Redesigning an antibody against bacterial ribosomal protein uS17

The target surface poses a mixed problem. Neighbouring strands present valine, leucine and isoleucine side chains that favour nonpolar cover, but glutamates, arginines and lysines sit among and around them. A binder must cover the nonpolar patches without leaving charges badly matched. The target is small ribosomal subunit protein uS17 from Bacteria, and the binder is an antibody Fv, a heavy-chain and a light-chain variable domain. Structures and shifts in binding alike were computed, not measured, so whether any design binds is unknown. Residues are numbered sequentially along each chain, not by an antibody scheme.

Target sequence: MSSPDREISRSRPVEEQVKTTGNREFVGVVTSDKMSKTIVVQVSTKKLHPLYKKYVARSKKYKAHDEKNDAHIGDTVRIQECRPVSKDKCWRLIEIVARAK

Starting design: VH: QVQLQESGPGLVKPSQTLSLTCTVSGYSITSIANWNWIRQHPGKGLEWIGYISSSGSTNYNPSLKSRVTISRDTSKNQFSLKLSSVTAADTAVYYCARKEAPEMYWGQGTLVTVSS VL: DVVMTQSPLSLPVTLGQPASISCRSSQSLVNGNGYAFLEWFQQRPGQSPRLLIYGGSNRASGVPDRFSGSGSGTDFTLKISRVEAEDVGVYYCYQTFTSPRTFGQGTKLEIK

This is the structural model for those sequences.
Amino acid sequence: MSSPDREISRSRPVEEQVKTTGNREFVGVVTSDKMSKTIVVQVSTKKLHPLYKKYVARSKKYKAHDEKNDAHIGDTVRIQECRPVSKDKCWRLIEIVARAK
Amino acid sequence: QVQLQESGPGLVKPSQTLSLTCTVSGYSITSIANWNWIRQHPGKGLEWIGYISSSGSTNYNPSLKSRVTISRDTSKNQFSLKLSSVTAADTAVYYCARKEAPEMYWGQGTLVTVSS
Amino acid sequence: DVVMTQSPLSLPVTLGQPASISCRSSQSLVNGNGYAFLEWFQQRPGQSPRLLIYGGSNRASGVPDRFSGSGSGTDFTLKISRVEAEDVGVYYCYQTFTSPRTFGQGTKLEIK
Repeated sequence: MSSPDREISRSRPVEEQVKTTGNREFVGVVTSDKMSKTIVVQVSTKKLHPLYKKYVARSKKYKAHDEKNDAHIGDTVRIQECRPVSKDKCWRLIEIVARAK
Repeated sequence: QVQLQESGPGLVKPSQTLSLTCTVSGYSITSIANWNWIRQHPGKGLEWIGYISSSGSTNYNPSLKSRVTISRDTSKNQFSLKLSSVTAADTAVYYCARKEAPEMYWGQGTLVTVSS
Repeated sequence: DVVMTQSPLSLPVTLGQPASISCRSSQSLVNGNGYAFLEWFQQRPGQSPRLLIYGGSNRASGVPDRFSGSGSGTDFTLKISRVEAEDVGVYYCYQTFTSPRTFGQGTKLEIK
């Protein structure tokens, strides 16, 4: 009970150490490009509600690093989880999937 | 206009490492884009190998992950593929390709034959 | 891996007639934002592939308007309203929804 390594040292079930050089990726729409080297990306998903058996729309906004200010409002982009550069920014722009019309 | 040109040996012996370089002209490889390697084996069609992003992050096909490395040399504006421990099944035309939304620009392709 | 299944694999067409190619994915390619991560490529004989359609239905730059894409979820269609001789080649669907990126088997379009 007092040994701290008994639960941590086994395999690695809760750590995502086996990610393939890339971390989690999301695709979303840029909703803000006002800050230098930073975009806000809205990622929308649908989740099946376990009780009602209906899909419910959910969305979250993520701040992502855009080193060259390449993405603009309305662009569809792919962002990837990275080590935090700041408290609010642990994502980075890796692909512009489609430009706004 | 972006141009991509594959280069490297056309013949590689089994168990050796296949090494290819894509030279990019017309755009910097640090511009926002994904820099892909894709191969085409006769009878199997197209297979995505992986990419390196403009930030240097890589993403590999899990079926090849233990054998593949994609890297870049920004001073030469090049990105490269190394595929280790090759067998005859790795014989294919290898393409490099730039994915920049919405467009995808392909090199002309280079045949790599794995044979004794 | 997302499996992309094309039908038909061989498509002989009379000049000037329509052609239709189906692509089915083993899981939805549409995210909560409504974007379809489905692209169509054309590979003419002896050439590298070229992008025709992105986002399921948007024509890439320089692609004639006789090419159109439709569908959603797991079922997508490429249509050519009037086939021309230059349309001979192999057509591939391609998904970018998740890793690995995967292609369909290809559909060979021929003039009969």

In the starting model, heavy-chain Ile32 covered the target's nonpolar strand around Ile94 and Ile96, while light-chain Phe37 and Tyr35 packed near target Val97. Light-chain Arg101 paired with target Glu25. This design was the first baseline; each variant below was compared with the baseline of its moment.

1. The first variant carried heavy-chain Ser31 to Glu, in CDR-H1, and Lys99 to Tyr, in CDR-H3. Ser31 lightly touched target Lys68, and Lys99 lay close to target Glu95. The variant ranked worse, and the baseline stayed. Its modelled pose was too uncertain to read new contacts. One possible cost is the loss of Lys99's positive charge near the negative Glu95.

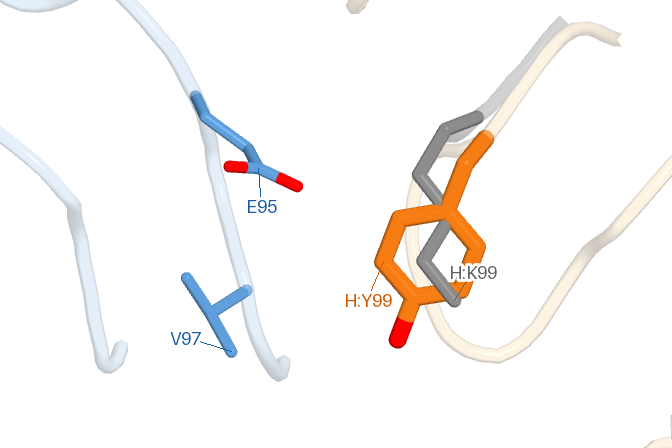
Heavy-chain Lys99 to Tyr, with the old side chain in gray, the new one in orange and target Glu95 and Val97 in blue. Here and below, any dashes link polar atoms that lie close in one sampled model; only those that persist from model to model count as bonds in the text.

2. Next came heavy-chain Asn34 to Arg, in CDR-H1, with light-chain Asn31 to Arg, in CDR-L1. Asn34 made slight contact with target Ile94 and Glu95; light-chain Asn31 grazed target Val27. This variant also came out behind in the prediction, leaving the baseline unchanged. The model gave no dependable placement. Both arginines brought charge close to nonpolar target residues, which may have been unfavourable.

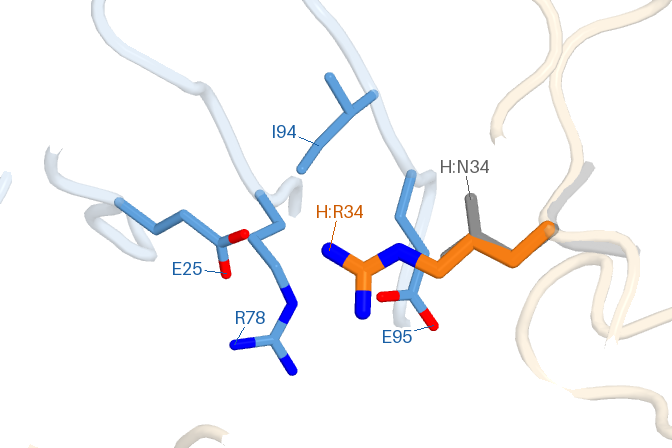
Heavy-chain Asn34 to Arg, laid onto the earlier design's pose, with target Glu25, Arg78, Ile94 and Glu95.

3. Two heavy-chain replacements followed: Ile32 to Val in CDR-H1 and Ser53 to Arg in CDR-H2. Ile32 packed against target Asp70, Leu93, Ile94, Glu95 and Ile96, whereas Ser53 only skimmed Ile94. The variant ranked worse and was not carried forward. Its new contacts could not be trusted, but a charged Arg53 beside nonpolar Ile94 is a plausible problem.

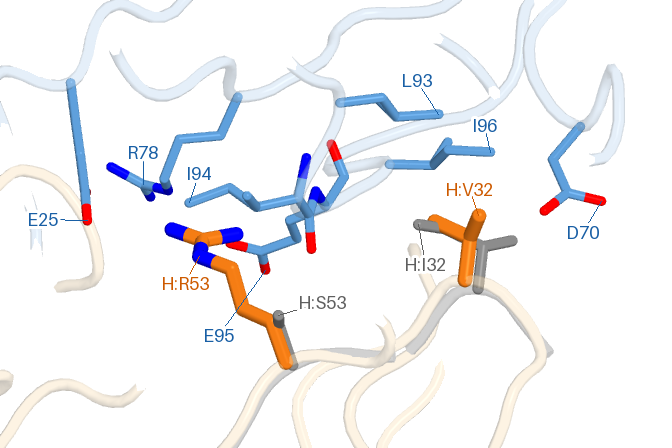
Heavy-chain Ile32 to Val and Ser53 to Arg, laid onto the earlier design's pose, with target residues including Asp70, Ile94 and Ile96.

4. This variant combined heavy-chain Thr30 to Pro and Ser31 to Ala, both in CDR-H1, with light-chain Tyr35 to Thr in CDR-L1. Thr30 hydrogen-bonded to target Lys68 through both backbone and side chain, Ser31 lightly touched the same lysine, and Tyr35 packed on target Val97 and Ala98. It ranked worse; the baseline held. The new arrangement was unclear. Threonine is smaller than tyrosine and lacks its ring, so nonpolar cover may have shrunk.

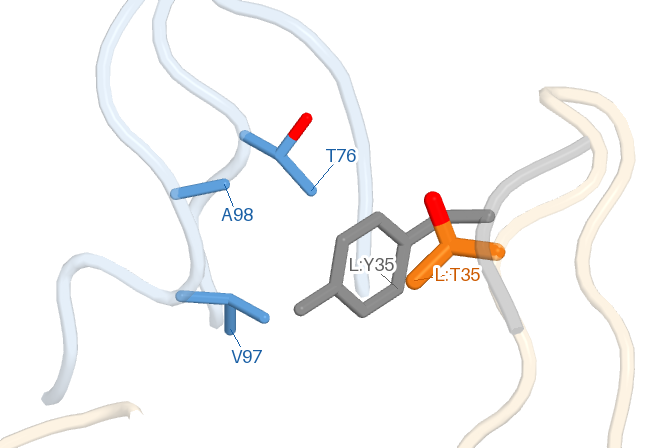
Light-chain Tyr35 to Thr, with target Thr76, Val97 and Ala98.

5. Heavy-chain Ile32 to Val returned, now with Pro102 to Asp in CDR-H3 and light-chain Gly32 to Tyr in CDR-L1. Ile32 had the broad packing described above, Pro102 lightly met target Val97, and Gly32 shared a backbone-to-backbone hydrogen bond with target Ser44. The variant ranked about the same, so the baseline was kept. No reliable contacts emerged. Valine is still nonpolar, which may be why it was tolerated in this combination.

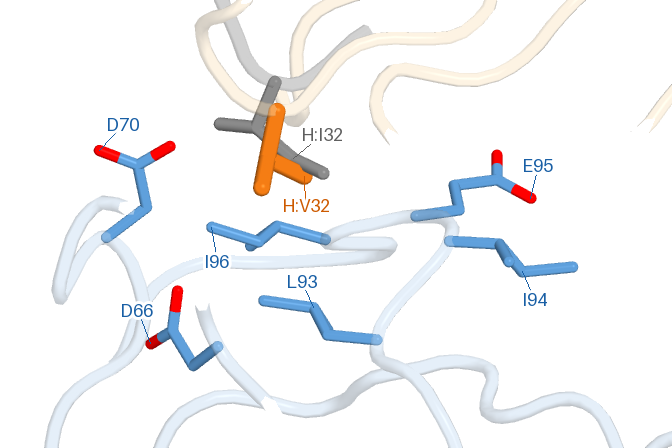
Heavy-chain Ile32 to Val, with target Asp66, Asp70, Leu93, Ile94, Glu95 and Ile96.

6. A single replacement changed heavy-chain Asn34 to Leu. The asparagine had only slight contact with target Ile94 and Glu95. This variant ranked far better and became the new baseline. Leu34 packed on Glu95, light-chain Phe97 gained packing on target Val27, and light-chain Arg101 formed a salt bridge with Glu95. A nonpolar side chain appears to suit this position, perhaps by resting against the nonpolar part of Glu95.

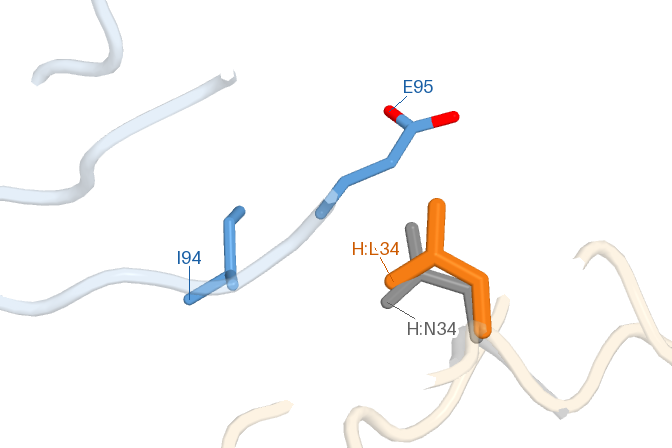
Heavy-chain Asn34 to Leu, with target Ile94 and Glu95.

7. On that baseline, heavy-chain Ser53 to Thr and Ser57 to Tyr, both in CDR-H2, joined light-chain Phe37 to Trp in CDR-L1. Ser53 packed on target Ile94, Ser57 hydrogen-bonded to target Gln80, and Phe37 packed on target Val27, Thr76 and Val97. The variant ranked far worse and was dropped. Its pose was not reliable. Tryptophan's greater bulk may not have fitted where phenylalanine did, though three changes came together.

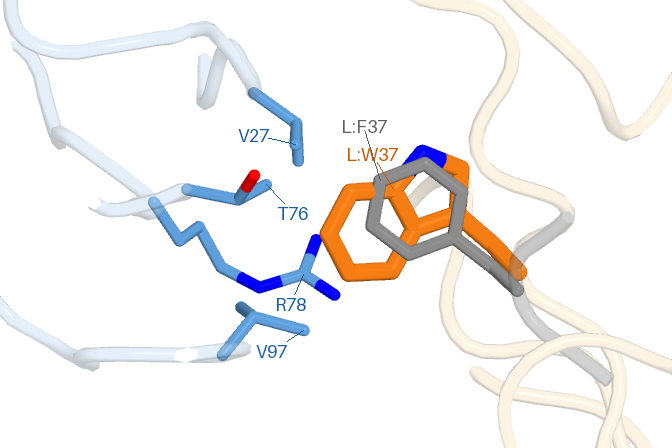
Light-chain Phe37 to Trp, with target Val27, Thr76, Arg78 and Val97.

8. Heavy-chain Leu34 to Arg was paired with light-chain Arg101 to Leu, in CDR-L3. Leu34 packed on target Glu95; Arg101 formed a salt bridge with it, despite lying near the like-charged target Arg78. The variant came out far behind in the prediction, and the baseline remained. New contacts were unresolved. Moving the positive charge from one chain to the other evidently did not preserve the arrangement, but the two effects cannot be separated.

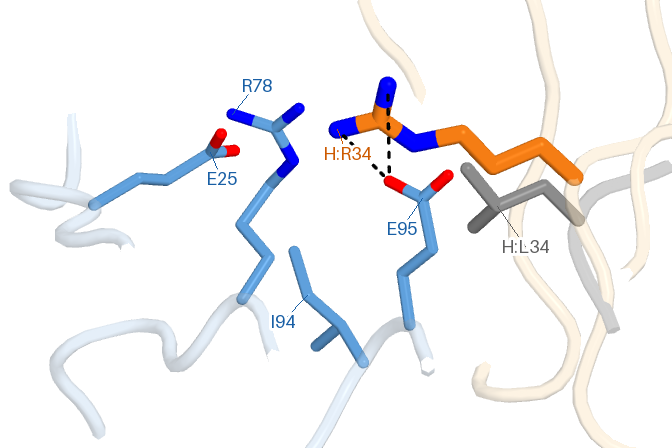
Heavy-chain Leu34 to Arg, with target Glu25, Arg78, Ile94 and Glu95.

9. Three heavy-chain CDR-H2 replacements came next: Ser57 to Ala, Thr58 to Leu and Tyr60 to Arg. Ser57 hydrogen-bonded to target Gln80, Thr58 brushed that residue, and Tyr60 had no steady target contact. The variant ranked about level with the baseline, which stayed. Ala57 kept only light contact with Gln80 and Ile94, while Leu58's backbone hydrogen-bonded to Gln80 and Arg60 packed on target Thr21. The new contacts may have offset the lost one.

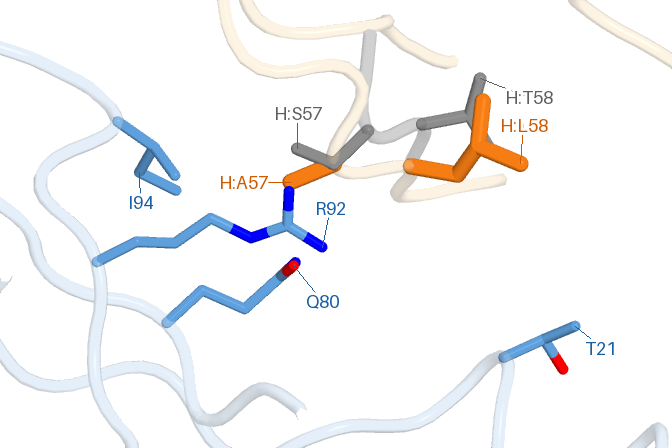
Heavy-chain Ser57 to Ala and Thr58 to Leu, with target Thr21, Gln80, Arg92 and Ile94.

10. Light-chain Arg101 to Lys tested one position alone. The arginine bridged to target Glu95 near Arg78. The variant ranked worse, so arginine stayed. Lys101 paired with target Glu25 instead. Heavy-chain Leu34 gained packing on Ile94, but heavy-chain Ile32 and Ala101 lost packing on target Ile96, and light-chain Phe97 lost its backbone hydrogen bond to Arg78. Positive charge alone therefore seems insufficient here.

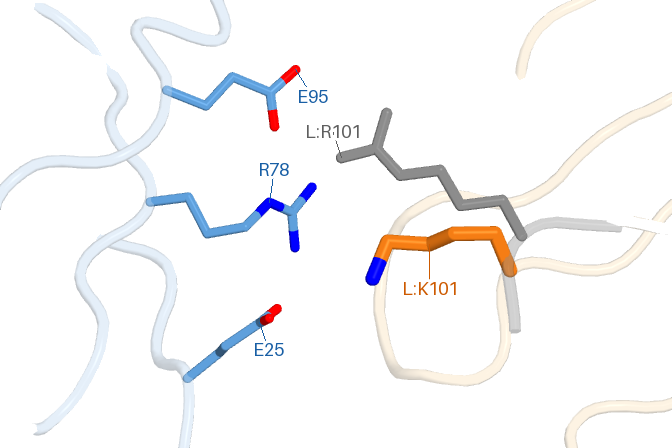
Light-chain Arg101 to Lys, with target Glu25, Arg78 and Glu95.

11. Heavy-chain Pro102 to Leu accompanied light-chain Phe37 to Trp and Phe97 to Leu. Pro102 made light contact with target Val97; Phe37 packed on Val27, Thr76 and Val97; Phe97 packed on Val27 and used its backbone to hydrogen-bond to Arg78. The variant ranked far worse and was set aside. The model could not settle its contacts. Trp37's size is again a possible cause, but not an isolated one.

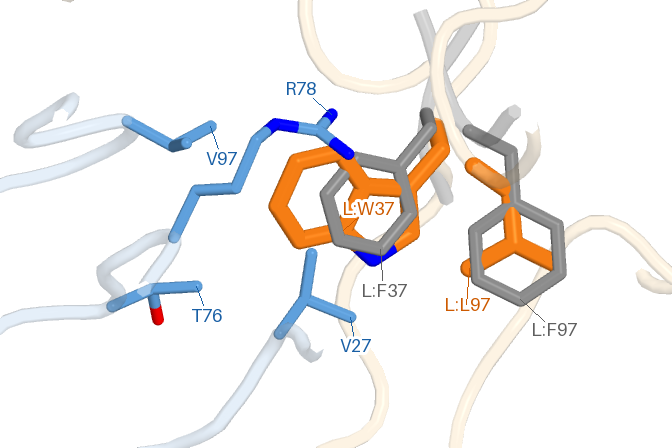
Light-chain Phe37 to Trp and Phe97 to Leu, with target Val27, Thr76, Arg78 and Val97.

12. Heavy-chain Ser31 to Asp and Tyr60 to His were combined with light-chain Asn33 to Leu. Ser31 lightly touched target Lys68, Tyr60 lacked steady contact, and Asn33 packed on target Val29 and hydrogen-bonded to Ser44. The variant ranked worse; the baseline stood. Asp31 did form a salt bridge with Lys68, His60 grazed Thr21, and Leu33 packed on Gly28, Val29 and Ser44. However, the pose shifted, costing heavy-chain Asn59's hydrogen bond to Glu25 and light-chain packing by Tyr35 on Thr76 and Phe97 on Val27. Leucine also cannot replace asparagine's side-chain hydrogen bond, a likely part of the cost.

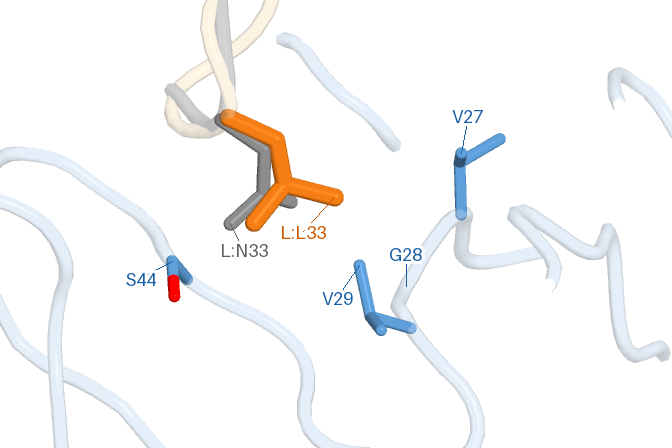
Light-chain Asn33 to Leu, with the old binder laid onto the new pose and target Val27, Gly28, Val29 and Ser44.

13. Heavy-chain Ser31 to Arg was tried alone. Serine's contact with target Lys68 was slight. The variant ranked about the same, and the baseline was retained. Arg31 touched Lys68 just as lightly; two positive charges offer no obvious attraction.

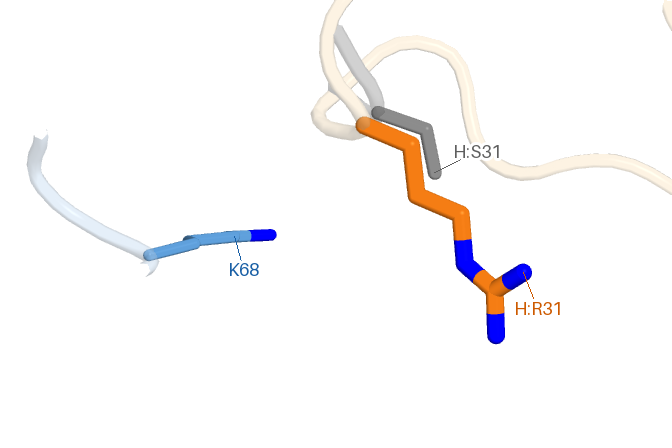
Heavy-chain Ser31 to Arg, with target Lys68.

14. This variant changed heavy-chain Leu34 to Asp and Tyr60 to Lys, plus light-chain Phe97 to Tyr. Leu34 packed on target Glu95, Tyr60 had no steady partner, and Phe97 packed on Val27 while its backbone hydrogen-bonded to Arg78. It ranked far worse and was not adopted. The predicted placement was unreliable. Asp34 would put negative charge near negative Glu95, a likely source of repulsion.

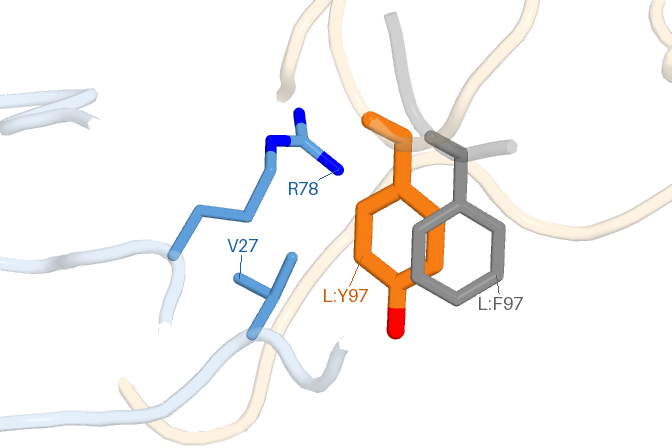
Light-chain Phe97 to Tyr, with target Val27 and Arg78.

15. Heavy-chain Ile32 to Leu was joined by light-chain Asn31 to Ile and Phe37 to Tyr. Ile32 packed on target Asp70, Leu93, Ile94 and Ile96; Asn31 lightly touched Val27, Gly28 and Ser44; Phe37 packed on Val27, Thr76 and Val97. The variant came out behind in the prediction, leaving the baseline in place. Leu32 and Tyr37 kept those partners, while Ile31 touched only Val27. Losses appeared elsewhere: heavy-chain Thr30's hydrogen bond to Lys68, heavy-chain Ala101's packing on Ile96 and light-chain Tyr35's packing on Thr76. These may explain the ranking better than the replaced residues' own contacts.

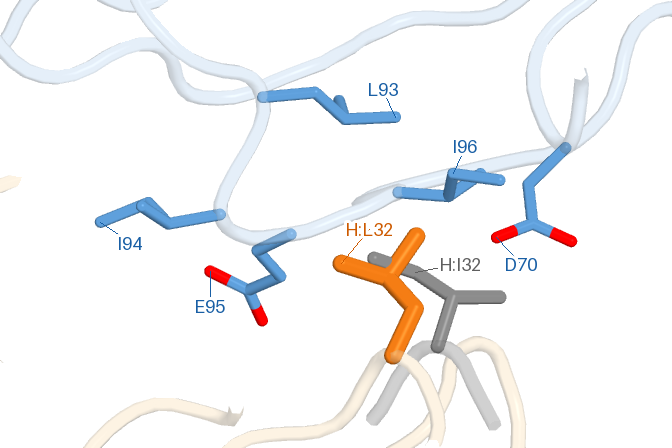
Heavy-chain Ile32 to Leu, with target Asp70, Leu93, Ile94, Glu95 and Ile96.

16. Heavy-chain Ser31 to Arg returned alongside Ser55 to Tyr in CDR-H2. Ser31 and Ser55 made only light contact, with target Lys68 and Arg92 respectively. The variant ranked better, and both replacements entered the baseline. Tyr55 packed on target Glu67 and Arg92, and its side chain hydrogen-bonded to Glu67's backbone. Arg31 still barely met Lys68, and Thr30 lost its side-chain hydrogen bond there. Since Arg31 alone had made no clear difference, Tyr55's larger, aromatic surface is the likelier source of the gain.

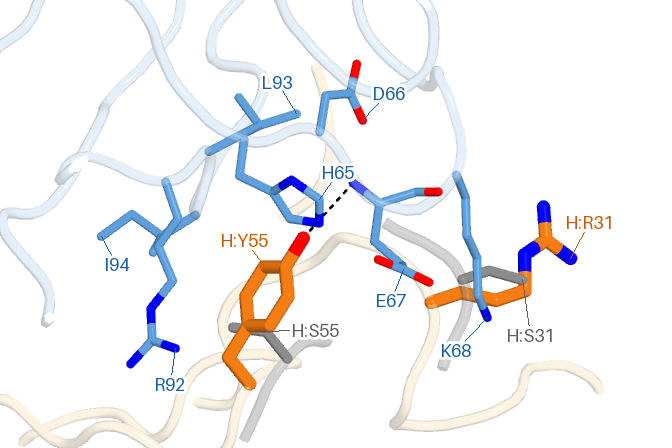
Heavy-chain Ser55 to Tyr and Ser31 to Arg, with target residues including Glu67, Lys68, Arg92 and Ile94.

17. Heavy-chain Glu100 to Leu and Pro102 to Ala, both in CDR-H3, were combined with light-chain Asn31 to Ala. Glu100 lightly touched target Ile96 and Arg99, Pro102 grazed Val97, and Asn31 packed on Val27. The variant ranked better, and all three replacements were carried forward. Leu100 packed on Ile96, a sensible nonpolar match, while Ala102 and Ala31 kept light contacts. Heavy-chain Arg31 now packed on Lys68 and bridged to target Asp70. Light-chain Asn33 exchanged its hydrogen bond to Ser44 for one to Thr76, and heavy-chain Ser53 and Ala101 lost packing on Ile94 and Ile96. No single replacement can claim the gain.

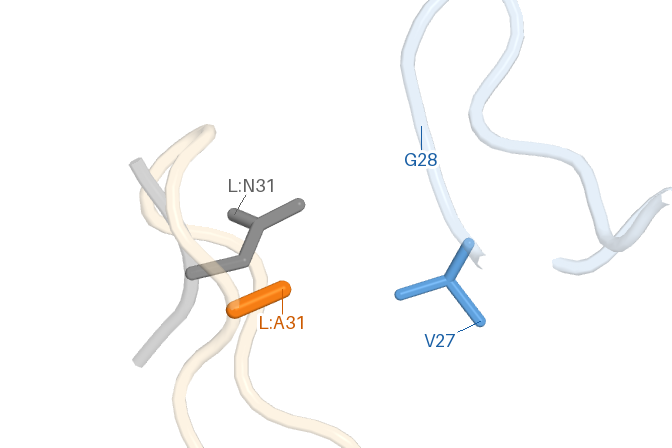
Light-chain Asn31 to Ala, with target Val27 and Gly28.

18. Heavy-chain Tyr55 to Ser and Asn59 to Ser were paired with light-chain Phe97 to Trp. Tyr55 packed on target Arg92 and Ile94, Asn59 lightly touched Glu25, and Phe97's backbone hydrogen-bonded to Arg78. The variant ranked about the same, so the baseline stayed. Ser55 only brushed Arg92, Ser59 had no steady contact, and Trp97 kept the backbone bond. The pose shifted, and heavy-chain Ile32 lost packing on Ile94. The contacts do not explain why these losses cost so little.

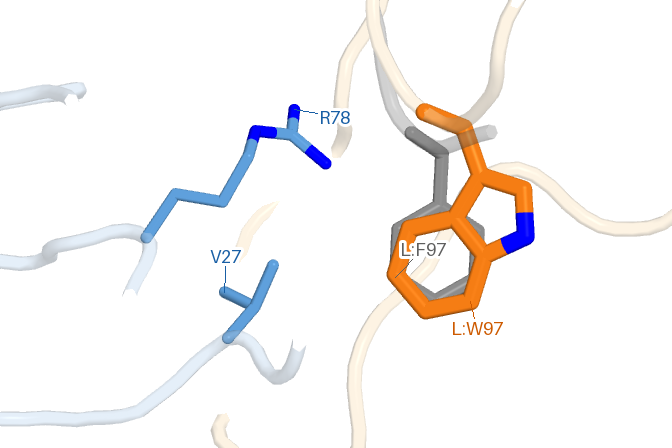
Light-chain Phe97 to Trp, with target Val27 and Arg78.

The best design overall was the baseline set in paragraph 17. It ranked far better than the start and combined heavy-chain Ser31 to Arg, Asn34 to Leu, Ser55 to Tyr, Glu100 to Leu and Pro102 to Ala with light-chain Asn31 to Ala.

Final design: VH: QVQLQESGPGLVKPSQTLSLTCTVSGYSITRIALWNWIRQHPGKGLEWIGYISSYGSTNYNPSLKSRVTISRDTSKNQFSLKLSSVTAADTAVYYCARKLAAEMYWGQGTLVTVSS VL: DVVMTQSPLSLPVTLGQPASISCRSSQSLVAGNGYAFLEWFQQRPGQSPRLLIYGGSNRASGVPDRFSGSGSGTDFTLKISRVEAEDVGVYYCYQTFTSPRTFGQGTKLEIK

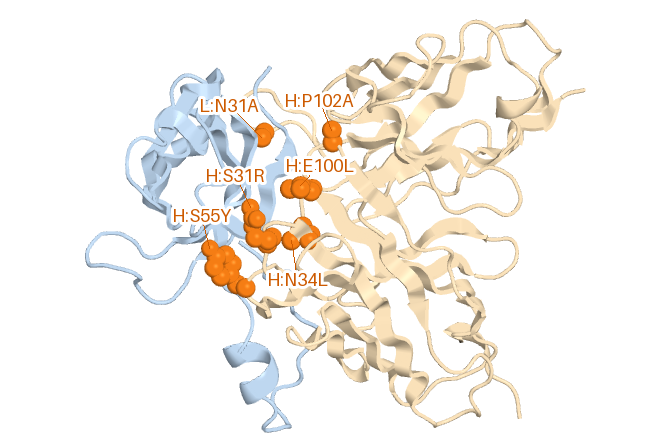
The whole final complex, with the target in pale blue, the binder in pale orange and side chains that differ from the start as orange spheres.

What this target wants from a binder, as far as the predictions show, is nonpolar cover over its strands with charges placed precisely around it. The clearest lesson is at heavy-chain position 34: leucine was strongly favoured over asparagine on its own, while variants with arginine or aspartate there fell behind, though always alongside other changes. Heavy-chain position 32 favours a nonpolar residue facing target Ile94 and Ile96; valine's effect varied with its companions. Leucine at heavy-chain position 100 looks suitable against Ile96, but was not isolated.

In the light chain, the predictions favour keeping Arg101 to meet target Glu95, since even lysine ranked worse. Phe37 is best kept against Val27 and Val97: both variants with tryptophan there ranked far worse, albeit in combinations. Tyr35 and Asn33 also merit caution, as their replacements appeared only in variants that ranked worse. Phe97 is less settled, because tryptophan was tolerated in one combination.

At the edge, heavy-chain Arg31 can reach target Asp70, but gave no clear benefit alone. Tyr55 can cover Arg92, yet its value remains uncertain because a variant returning it to serine ranked about the same. Above all, the predictions advise against putting charge at heavy-chain position 34 or removing the arginine that answers Glu95.